Target, a PIN domain-containing protein from Pseudomonadota: MDVLVLDTNIVLDLWVYEDPATEPLRAALAEPRTVWLATDAMREELARVLAYPQIVKRLAARALPAGEVLAAFDRRVQIVSDASKAPYTCKDADDQKFIDLAVAHGAALLSKDAHVLSMARRLDRLGVRVSRQWPGALSPDAVSR

Starting antibody Fv, with heavy (HC) and light (LC) chains each numbered sequentially: VH: QVQLQESGAELVRPGASVKLSCKASGYTFNHFKENWVKQRPGQGLEWIGNINTLYDKVNYNQKFKDKATLTVDKSSNTAYIQLSSPTSEDSAVYYCTRHKPLAFYWGQGTTLTVSA VL: DIQLTQSPALMSASPGEKVTMTCSASSSVKEYYWYQQKPRSSPKPWIYLTRILGSGVPARFSGSGSGTSYSLTISSMEAEDAATYYCQQRKNKRPTFGGGTKLELK

In silico complex, binder last:
């Protein structure tokens, strides 16, 4: 059983940009054993980001309303309660909630943020595998040796 | 494979403090949350408290705050519950639990009998 | 603490019948868990996070609900499903259990 936390940019790659690199993630999310966790705060962040000018342009080009992206999110995500702060602090404060949730559940964390990826070894010691892609391995650039 | 092995059944006199143990094996994470749950015969489940070694924090159900003391020995991967001044109300099966993502592990239970 | 009220406390069903039991919370929660317990055995995790079946749990089981009302459903009763079922919530890291629903084979 796979338990995932996705940062907002991964969700955009999946559904707004339809990045081919997300095809393995899309296949994994189609499997009933894959659980995608999020909080209300993460949903609110996605809603705000979908209103950014560059994202609005992309959605319009695809004839895809932001409401349809949020509906897809709501159908697939398991919403859970906020997590307590993890012992390690991310330099990007906006990403702290994703780390906190992943640590609380021992979930895999997908992120493209360099500050998150630089914590990969520390988070691995807490039971959280961090990667850019699914199925992910620790990136050599993301692991501070 | 995670396994939780609890200590054997105990028979104690009223007032004689007792300490029950729960040893985990097959657990590879450096940090864990250990819960204790009480079940009296013919009754439901009551959460006693937990130790969260990630935050070094112990949380108690208010009902058990003056009855139970939870400790952990990280080096032996063993959690403990100590019951002070036991009475017949403390006669129950005591379970320990640990959690992985969507995999909650329960010990087999320890029966405590406080003699009349 | 959030109180959970399970209903009914006792019920019976014949093989093949649909079974539904409920768990009501004193205030809104997002995370419900269900446990199956048979006599002389420890509780077994059955349903996680409201709707996610535990390993080895038969597909005839399902969980649903939101807010203060949650349910466990068996689409077609089998003899092995006779057990006591407990719900649990874990909001604010202070878990509480419901009083249980005992399901008997009719």
């Amino acid at each position: 059983m796979d338990v995932l936390v996705l940062d907002t940019n991964i969700v955009l790659d999946l559904w707004v940009y339809e990045d081919p690199a997300t095809e393995p993630l899309r296949a994994a999310l189609a499997e009933p054993r894959t659980v995608w966790l999020a909080t209300d705060a993460m949903r609110e962040e996605l809603a705000r980001v979908l209103a950014y000018p560059q994202i609005v342009k992309r959605l319009a080009a695809r004839a895809l309303p932001a409401g349809e992206v949020l509906a897809a999110f709501d159908r697939r995500v398991q919403i859970v309660s906020d997590a307590s702060k993890a012992p390690y602090t991310c330099k990007d404060a906006d990403d702290q909630k994703f780390i906190d949730l992943a640590v609380a559940h021992g979930a895999a964390l997908l992120s493209k943020d360099a500050h998150v990826l630089s914590m990969a070894r520390r988070l691995d010691r807490l039971g959280v595998r961090v990667s850019r892609q699914w199925p992910g391995a620790l990136s050599p650039d993301a692991v501070s040796r | 494979q995670v396994q939780l092995q609890e200590s054997g059944a105990e028979l104690v006199r009223p007032g004689a403090s007792v300490k029950l143990s729960c040893k985990a094996s097959g657990y590879t994470f450096n940090h864990f949350k250990e819960n204790w749950v009480k079940q009296r015969p013919g009754q439901g489940l009551e959460w006693i408290g937990n130790i969260n070694t990630l935050y070094d924090k112990v949380n108690y159900n208010q009902k058990f705050k003056d009855k139970a003391t939870l400790t952990v020995d990280k080096s032996s991967n063993t959690a403990y519950i100590q019951l002070s001044s036991p009475t017949s109300e403390d006669s129950a099966v005591y379970y320990c639990t640990r959690h992985k993502p969507l995999a909650f592990y329960w010990g087999q239970g320890t029966t405590l009998t406080v003699s009349a | 603490d959030i109180q959970l009220t399970q209903s009914p406390a006792l019920m019976s069903a014949s093989p093949g019948e649909k079974v539904t039991m409920t768990c009501s919370a004193s205030s809104s929660v997002k995370e419900y868990y269900w446990y199956q317990q048979k006599p002389r055995s420890s509780p077994k995790p059955w349903i996680y996070l409201t709707r996610i079946l535990g390993s080895g749990v038969p597909a005839r089981f399902s969980g649903s609900g939101s807010g203060t009302s949650y349910s466990l459903t068996i689409s077609s009763m089998e003899a092995e499903d006779a057990a006591t079922y407990y719900c649990q919530q874990r909001k604010n890291k202070r878990p509480t259990f419901g009083g249980g629903t005992k399901l008997e084979l009719k």

Every structure and binding outcome here is a computational prediction, not a measurement.

## Design 1: LC K30M

In the starting design, the first baseline, LC K30 (CDR-L1) forms a salt bridge with target D40 and rests against I79 and V80. The predicted affinity conferred by K30M trails that of the baseline. The variant has no reliable pose, but methionine keeps a long side chain without the charge, so the lost salt bridge is the likely cause.

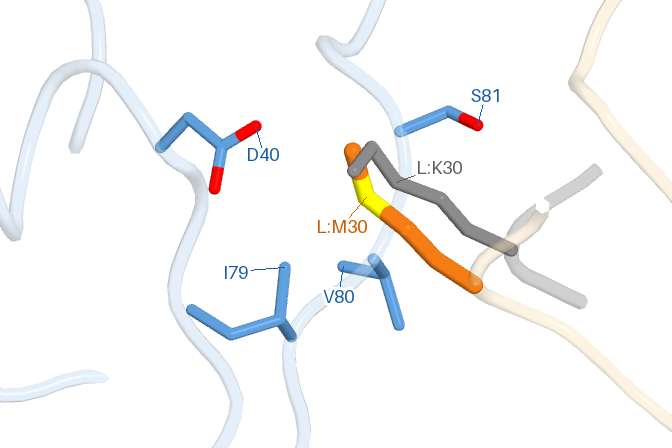
LC K30M near target D40, I79 and V80, with the old side chain gray, the new one orange and target residues blue. Dashes in these pictures mark polar contacts in a single prediction; the text counts only contacts that most of the models share.

## Design 2: HC Y55T

HC Y55 (CDR-H2) hydrogen-bonds to the backbone of target K85 and packs against P87. The Y55T variant is a drop, predicted to bind worse. Its placement is uncertain. Threonine retains a hydroxyl but probably lacks the reach and broad surface that tyrosine offers this loop.

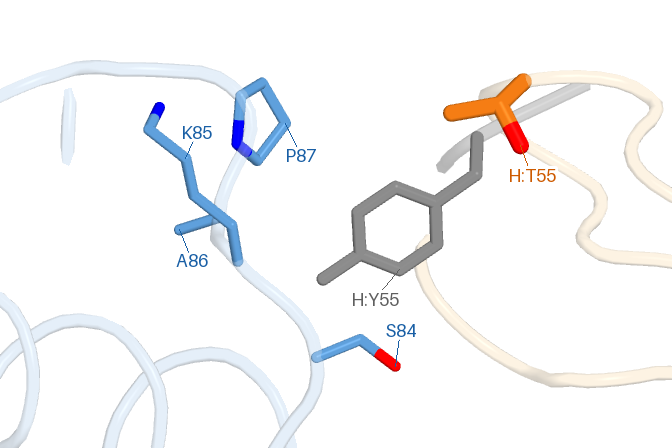
HC Y55T beside target S84, K85, A86 and P87.

## Design 3: HC N30T+Y55I

HC N30 (CDR-H1) grazes target R125, while HC Y55 holds the K85–P87 loop. The N30T+Y55I variant is predicted to bind less tightly than the baseline. No dependable pose emerges. Isoleucine has neither ring nor hydroxyl, which fits a need for tyrosine at 55, though N30T may share the blame.

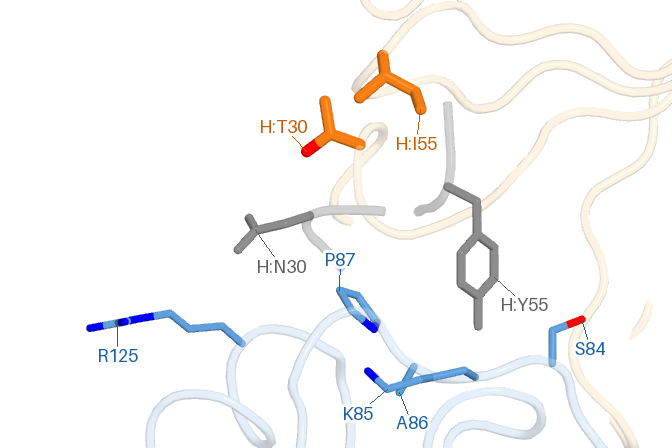
HC N30T+Y55I overlaid on the baseline pose, with target K85, P87 and R125.

## Design 4: LC I52K

LC I52 (CDR-L2) sits against target M1 and V35. With I52K, predicted affinity falls below the baseline's. The model cannot place this variant with confidence; a charged amine is plausibly a poor match for two nonpolar side chains.

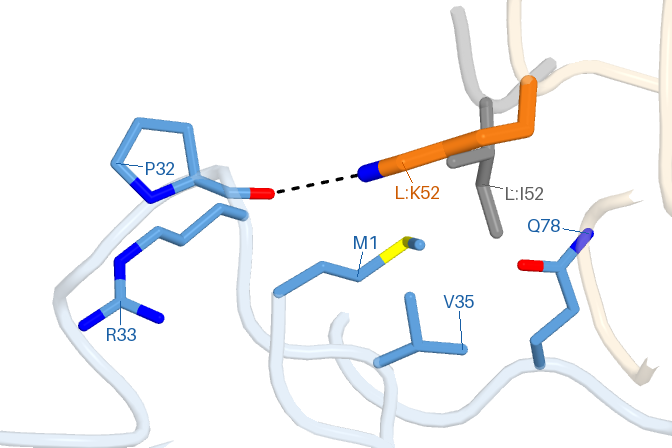
LC I52K near target M1, V35 and Q78.

## Design 5: HC P101V

HC P101 (CDR-H3) packs against target V3, H105 and G106. P101V is dropped, with weaker predicted binding. The pose is unresolved. Valine may give up proline's control of the loop's shape without adding a useful interaction.

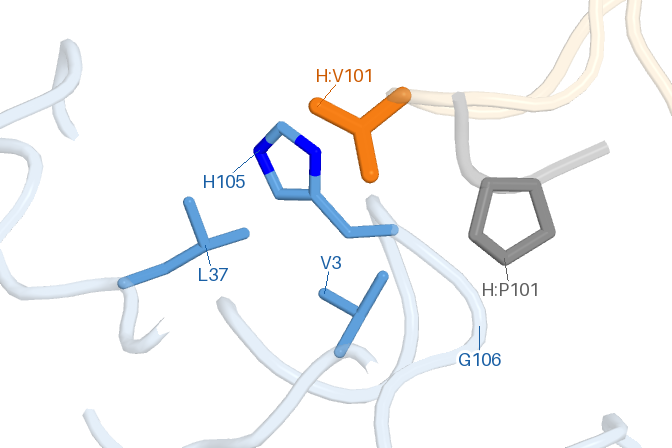
HC P101V overlaid on the baseline pose, with target V3, H105 and G106.

## Design 6: HC F29K

HC F29 (CDR-H1) lies against target G127. The F29K variant is predicted to bind more tightly and becomes the baseline. Lysine forms a salt bridge with target D124, hydrogen-bonds to its backbone and packs against R125. The gain probably comes from pairing with an acidic helix residue that phenylalanine leaves unused.

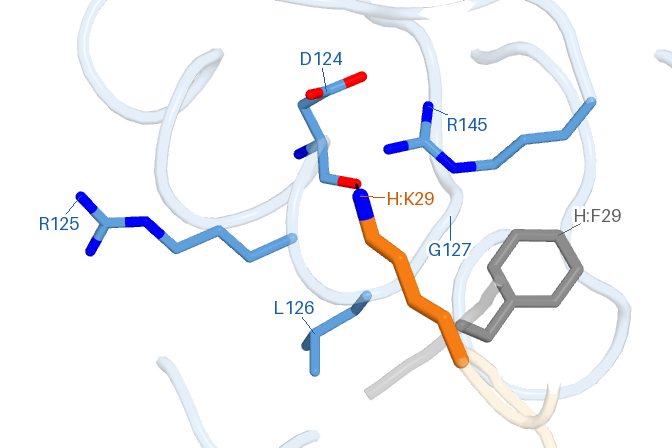
HC F29K near target D124, R125 and G127.

## Design 7: LC E31V

LC E31 (CDR-L1) packs against target V80 and hydrogen-bonds to the S81 backbone. The predicted affinity conferred by E31V falls far short of the baseline's. There is no trustworthy pose to inspect, but the short, branched valine has no polar group and may fit this loop edge poorly.

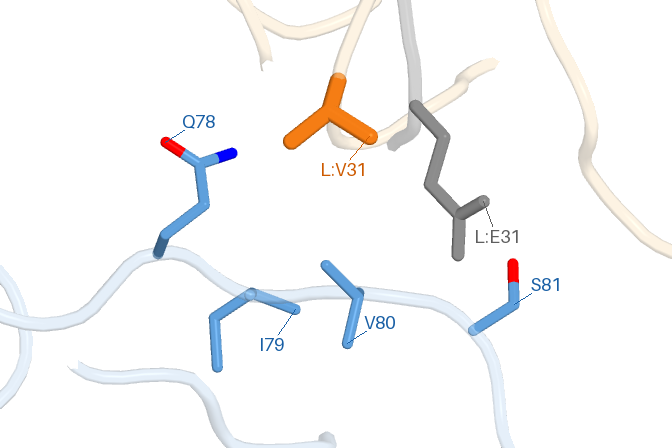
LC E31V overlaid on the baseline pose, with target V80 and S81.

## Design 8: HC K100Y + LC K91H

HC K100 (CDR-H3) has no persistent target contact, and LC K91 (CDR-L3) only brushes target S81. The double variant is a keeper, predicted to bind better, and is the new baseline. HC Y100 packs against target G106, while LC H91 stays marginal. HC N30 gains a hydrogen bond to the target R125 backbone, and HC K29 loses its bond to the D124 backbone. The added packing may help, but neither mutation is tested alone.

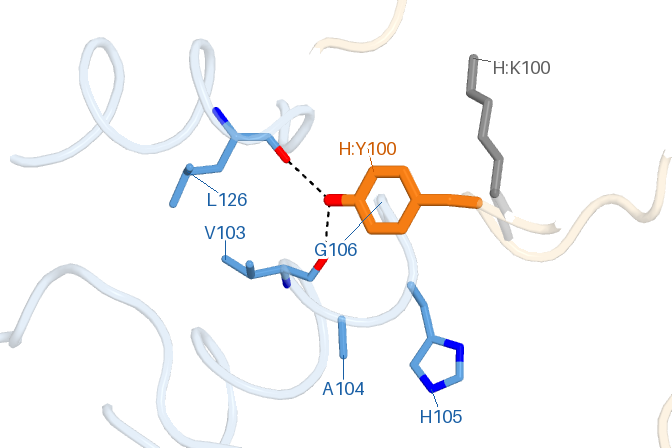
HC K100Y near target H105 and G106.

## Design 9: LC L49N

LC L49 (CDR-L2) nestles against target Q78 and V80. The L49N variant is predicted to bind far less tightly than the baseline. It yields no credible pose. Asparagine is close to leucine in size, so its polarity is the likely problem next to V80.

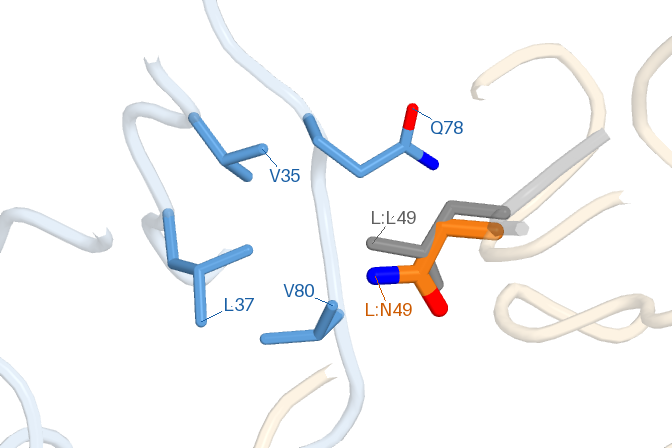
LC L49N near target Q78 and V80.

## Design 10: HC L54Y + LC Y48V

HC L54 (CDR-H2) packs against target P87, and the framework residue LC Y48 lightly touches target M1. The predicted affinity conferred by this pair lies far below the baseline's. The binding geometry is uncertain. Tyrosine could crowd P87, or valine could remove support for CDR-L2; the effects cannot be separated.

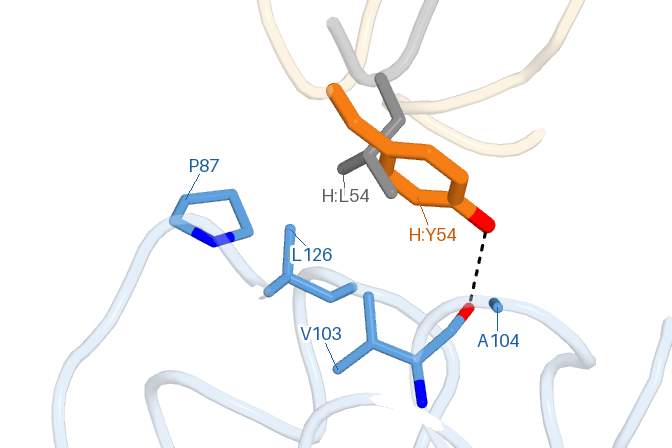
HC L54Y near target P87 and L126.

## Design 11: HC N30T+Y100D

HC N30 now hydrogen-bonds to the target R125 backbone, and HC Y100 rests on G106. N30T+Y100D is a drop, with binding predicted to weaken. T30 merely skims target R125, and D100 makes no lasting contact. Losing the hydrogen bond, the aromatic packing or both could account for the result.

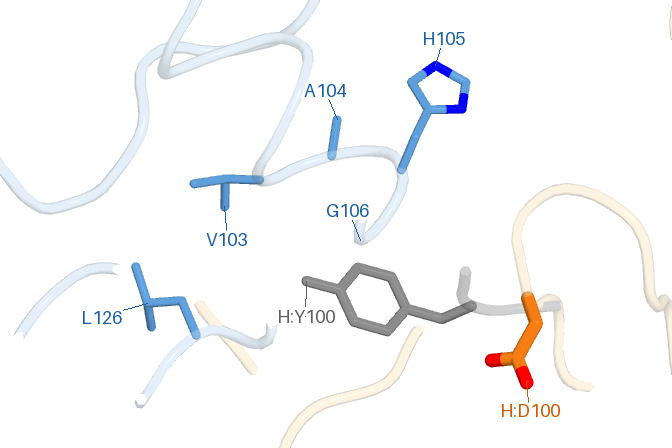
HC Y100D near target H105 and G106.

## Design 12: HC P101R

In the current baseline, HC P101 contacts target H105 and G106. The P101R variant is predicted to bind more tightly and is carried forward. R101 makes a backbone-to-backbone hydrogen bond with target H105, bonds to the G106 and G127 backbones, and packs against G106. HC Y55 shifts from target S84 to P87, and HC N30 loses its R125 bond. Valine also restores the backbone NH that proline lacks, so arginine's advantage probably lies in its long, hydrogen-bonding side chain.

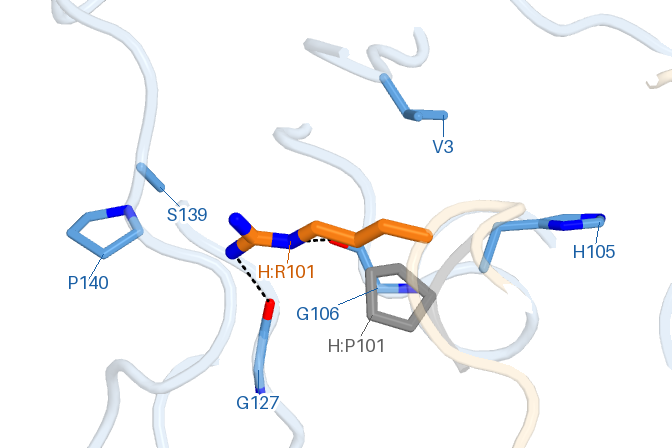
HC P101R near target H105, G106 and G127.

## Design 13: HC H99L

HC H99 (CDR-H3) has only a glancing contact with target H105. The predicted affinity conferred by H99L exceeds that of the baseline, which this variant replaces. L99 itself has no stable target contact. HC N30 gains a hydrogen bond to the target V103 backbone and packing on G106, and HC F32 meets L126. HC R101 loses its H105 and G127 bonds, and HC L102 leaves target M1. The benefit appears indirect, perhaps from a reseating of the HC loops.

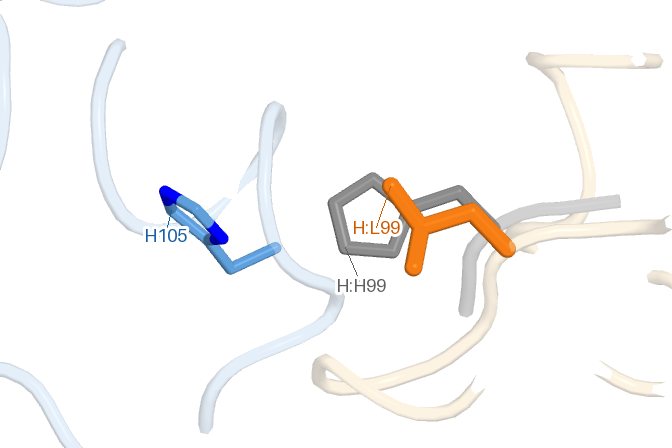
HC H99L near target H105.

## Design 14: LC K30Y

LC K30 still pairs with target D40 and packs against I79 and V80. K30Y is dropped, predicted to bind far worse. Tyrosine hydrogen-bonds to target D40 and packs against D40, I79, V80 and S81. HC R101 and L102 regain some contacts, but HC N30 loses its hold on target V103, G106 and L126. As with methionine, a neutral side chain apparently cannot replace the salt bridge, even with broader packing.

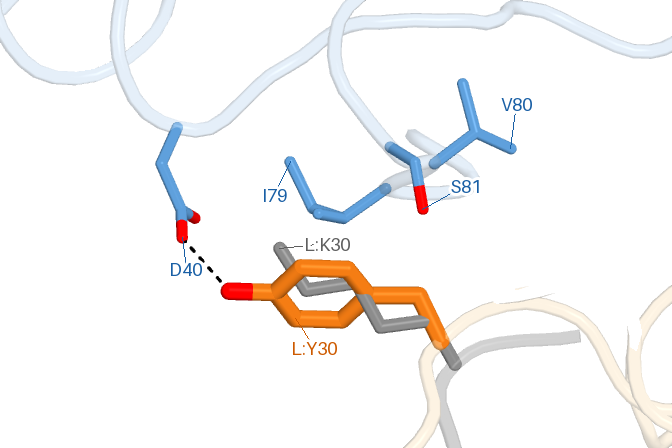
LC K30Y near target D40, I79, V80 and S81.

## Overall best design

Design 13 carries HC F29K+H99L+K100Y+P101R and LC K91H. It is predicted to bind far better than the starting design, with a confidently modelled interface.

Sequence: VH: QVQLQESGAELVRPGASVKLSCKASGYTKNHFKENWVKQRPGQGLEWIGNINTLYDKVNYNQKFKDKATLTVDKSSNTAYIQLSSPTSEDSAVYYCTRLYRLAFYWGQGTTLTVSA VL: DIQLTQSPALMSASPGEKVTMTCSASSSVKEYYWYQQKPRSSPKPWIYLTRILGSGVPARFSGSGSGTSYSLTISSMEAEDAATYYCQQRHNKRPTFGGGTKLELK

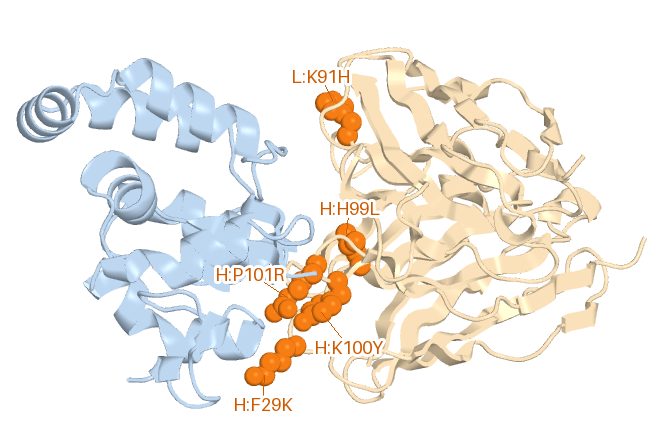
The final complex, with the target pale blue, the binder pale orange and side chains that differ from the start as orange spheres.

## What this target wants

The predictions favor positive charges opposite two target aspartates: LC K30 at D40 and HC K29 at D124. Both neutral replacements at LC 30 weaken predicted binding.

They also favor hydrogen bonds to the target backbone. HC R101 reaches G106, HC N30 reaches V103, G106 and L126, and HC Y55 reaches K85 while packing along S84–A86. Smaller side chains at HC 55 and valine at HC 101 are best avoided, as is valine in place of LC E31 beside target V80.

Nonpolar side chains are preferred at LC 49 and 52, which lie against target Q78 and, for 52, V35; asparagine at the first and lysine at the second fare poorly. HC F32, L54 and L102 add packing on target L126, P87 and V35, though none is tested alone. Tyrosine at HC 100 has support only from paired mutations, while leucine at HC 99 is favored without a steady target contact, so residues just behind the interface deserve attention too.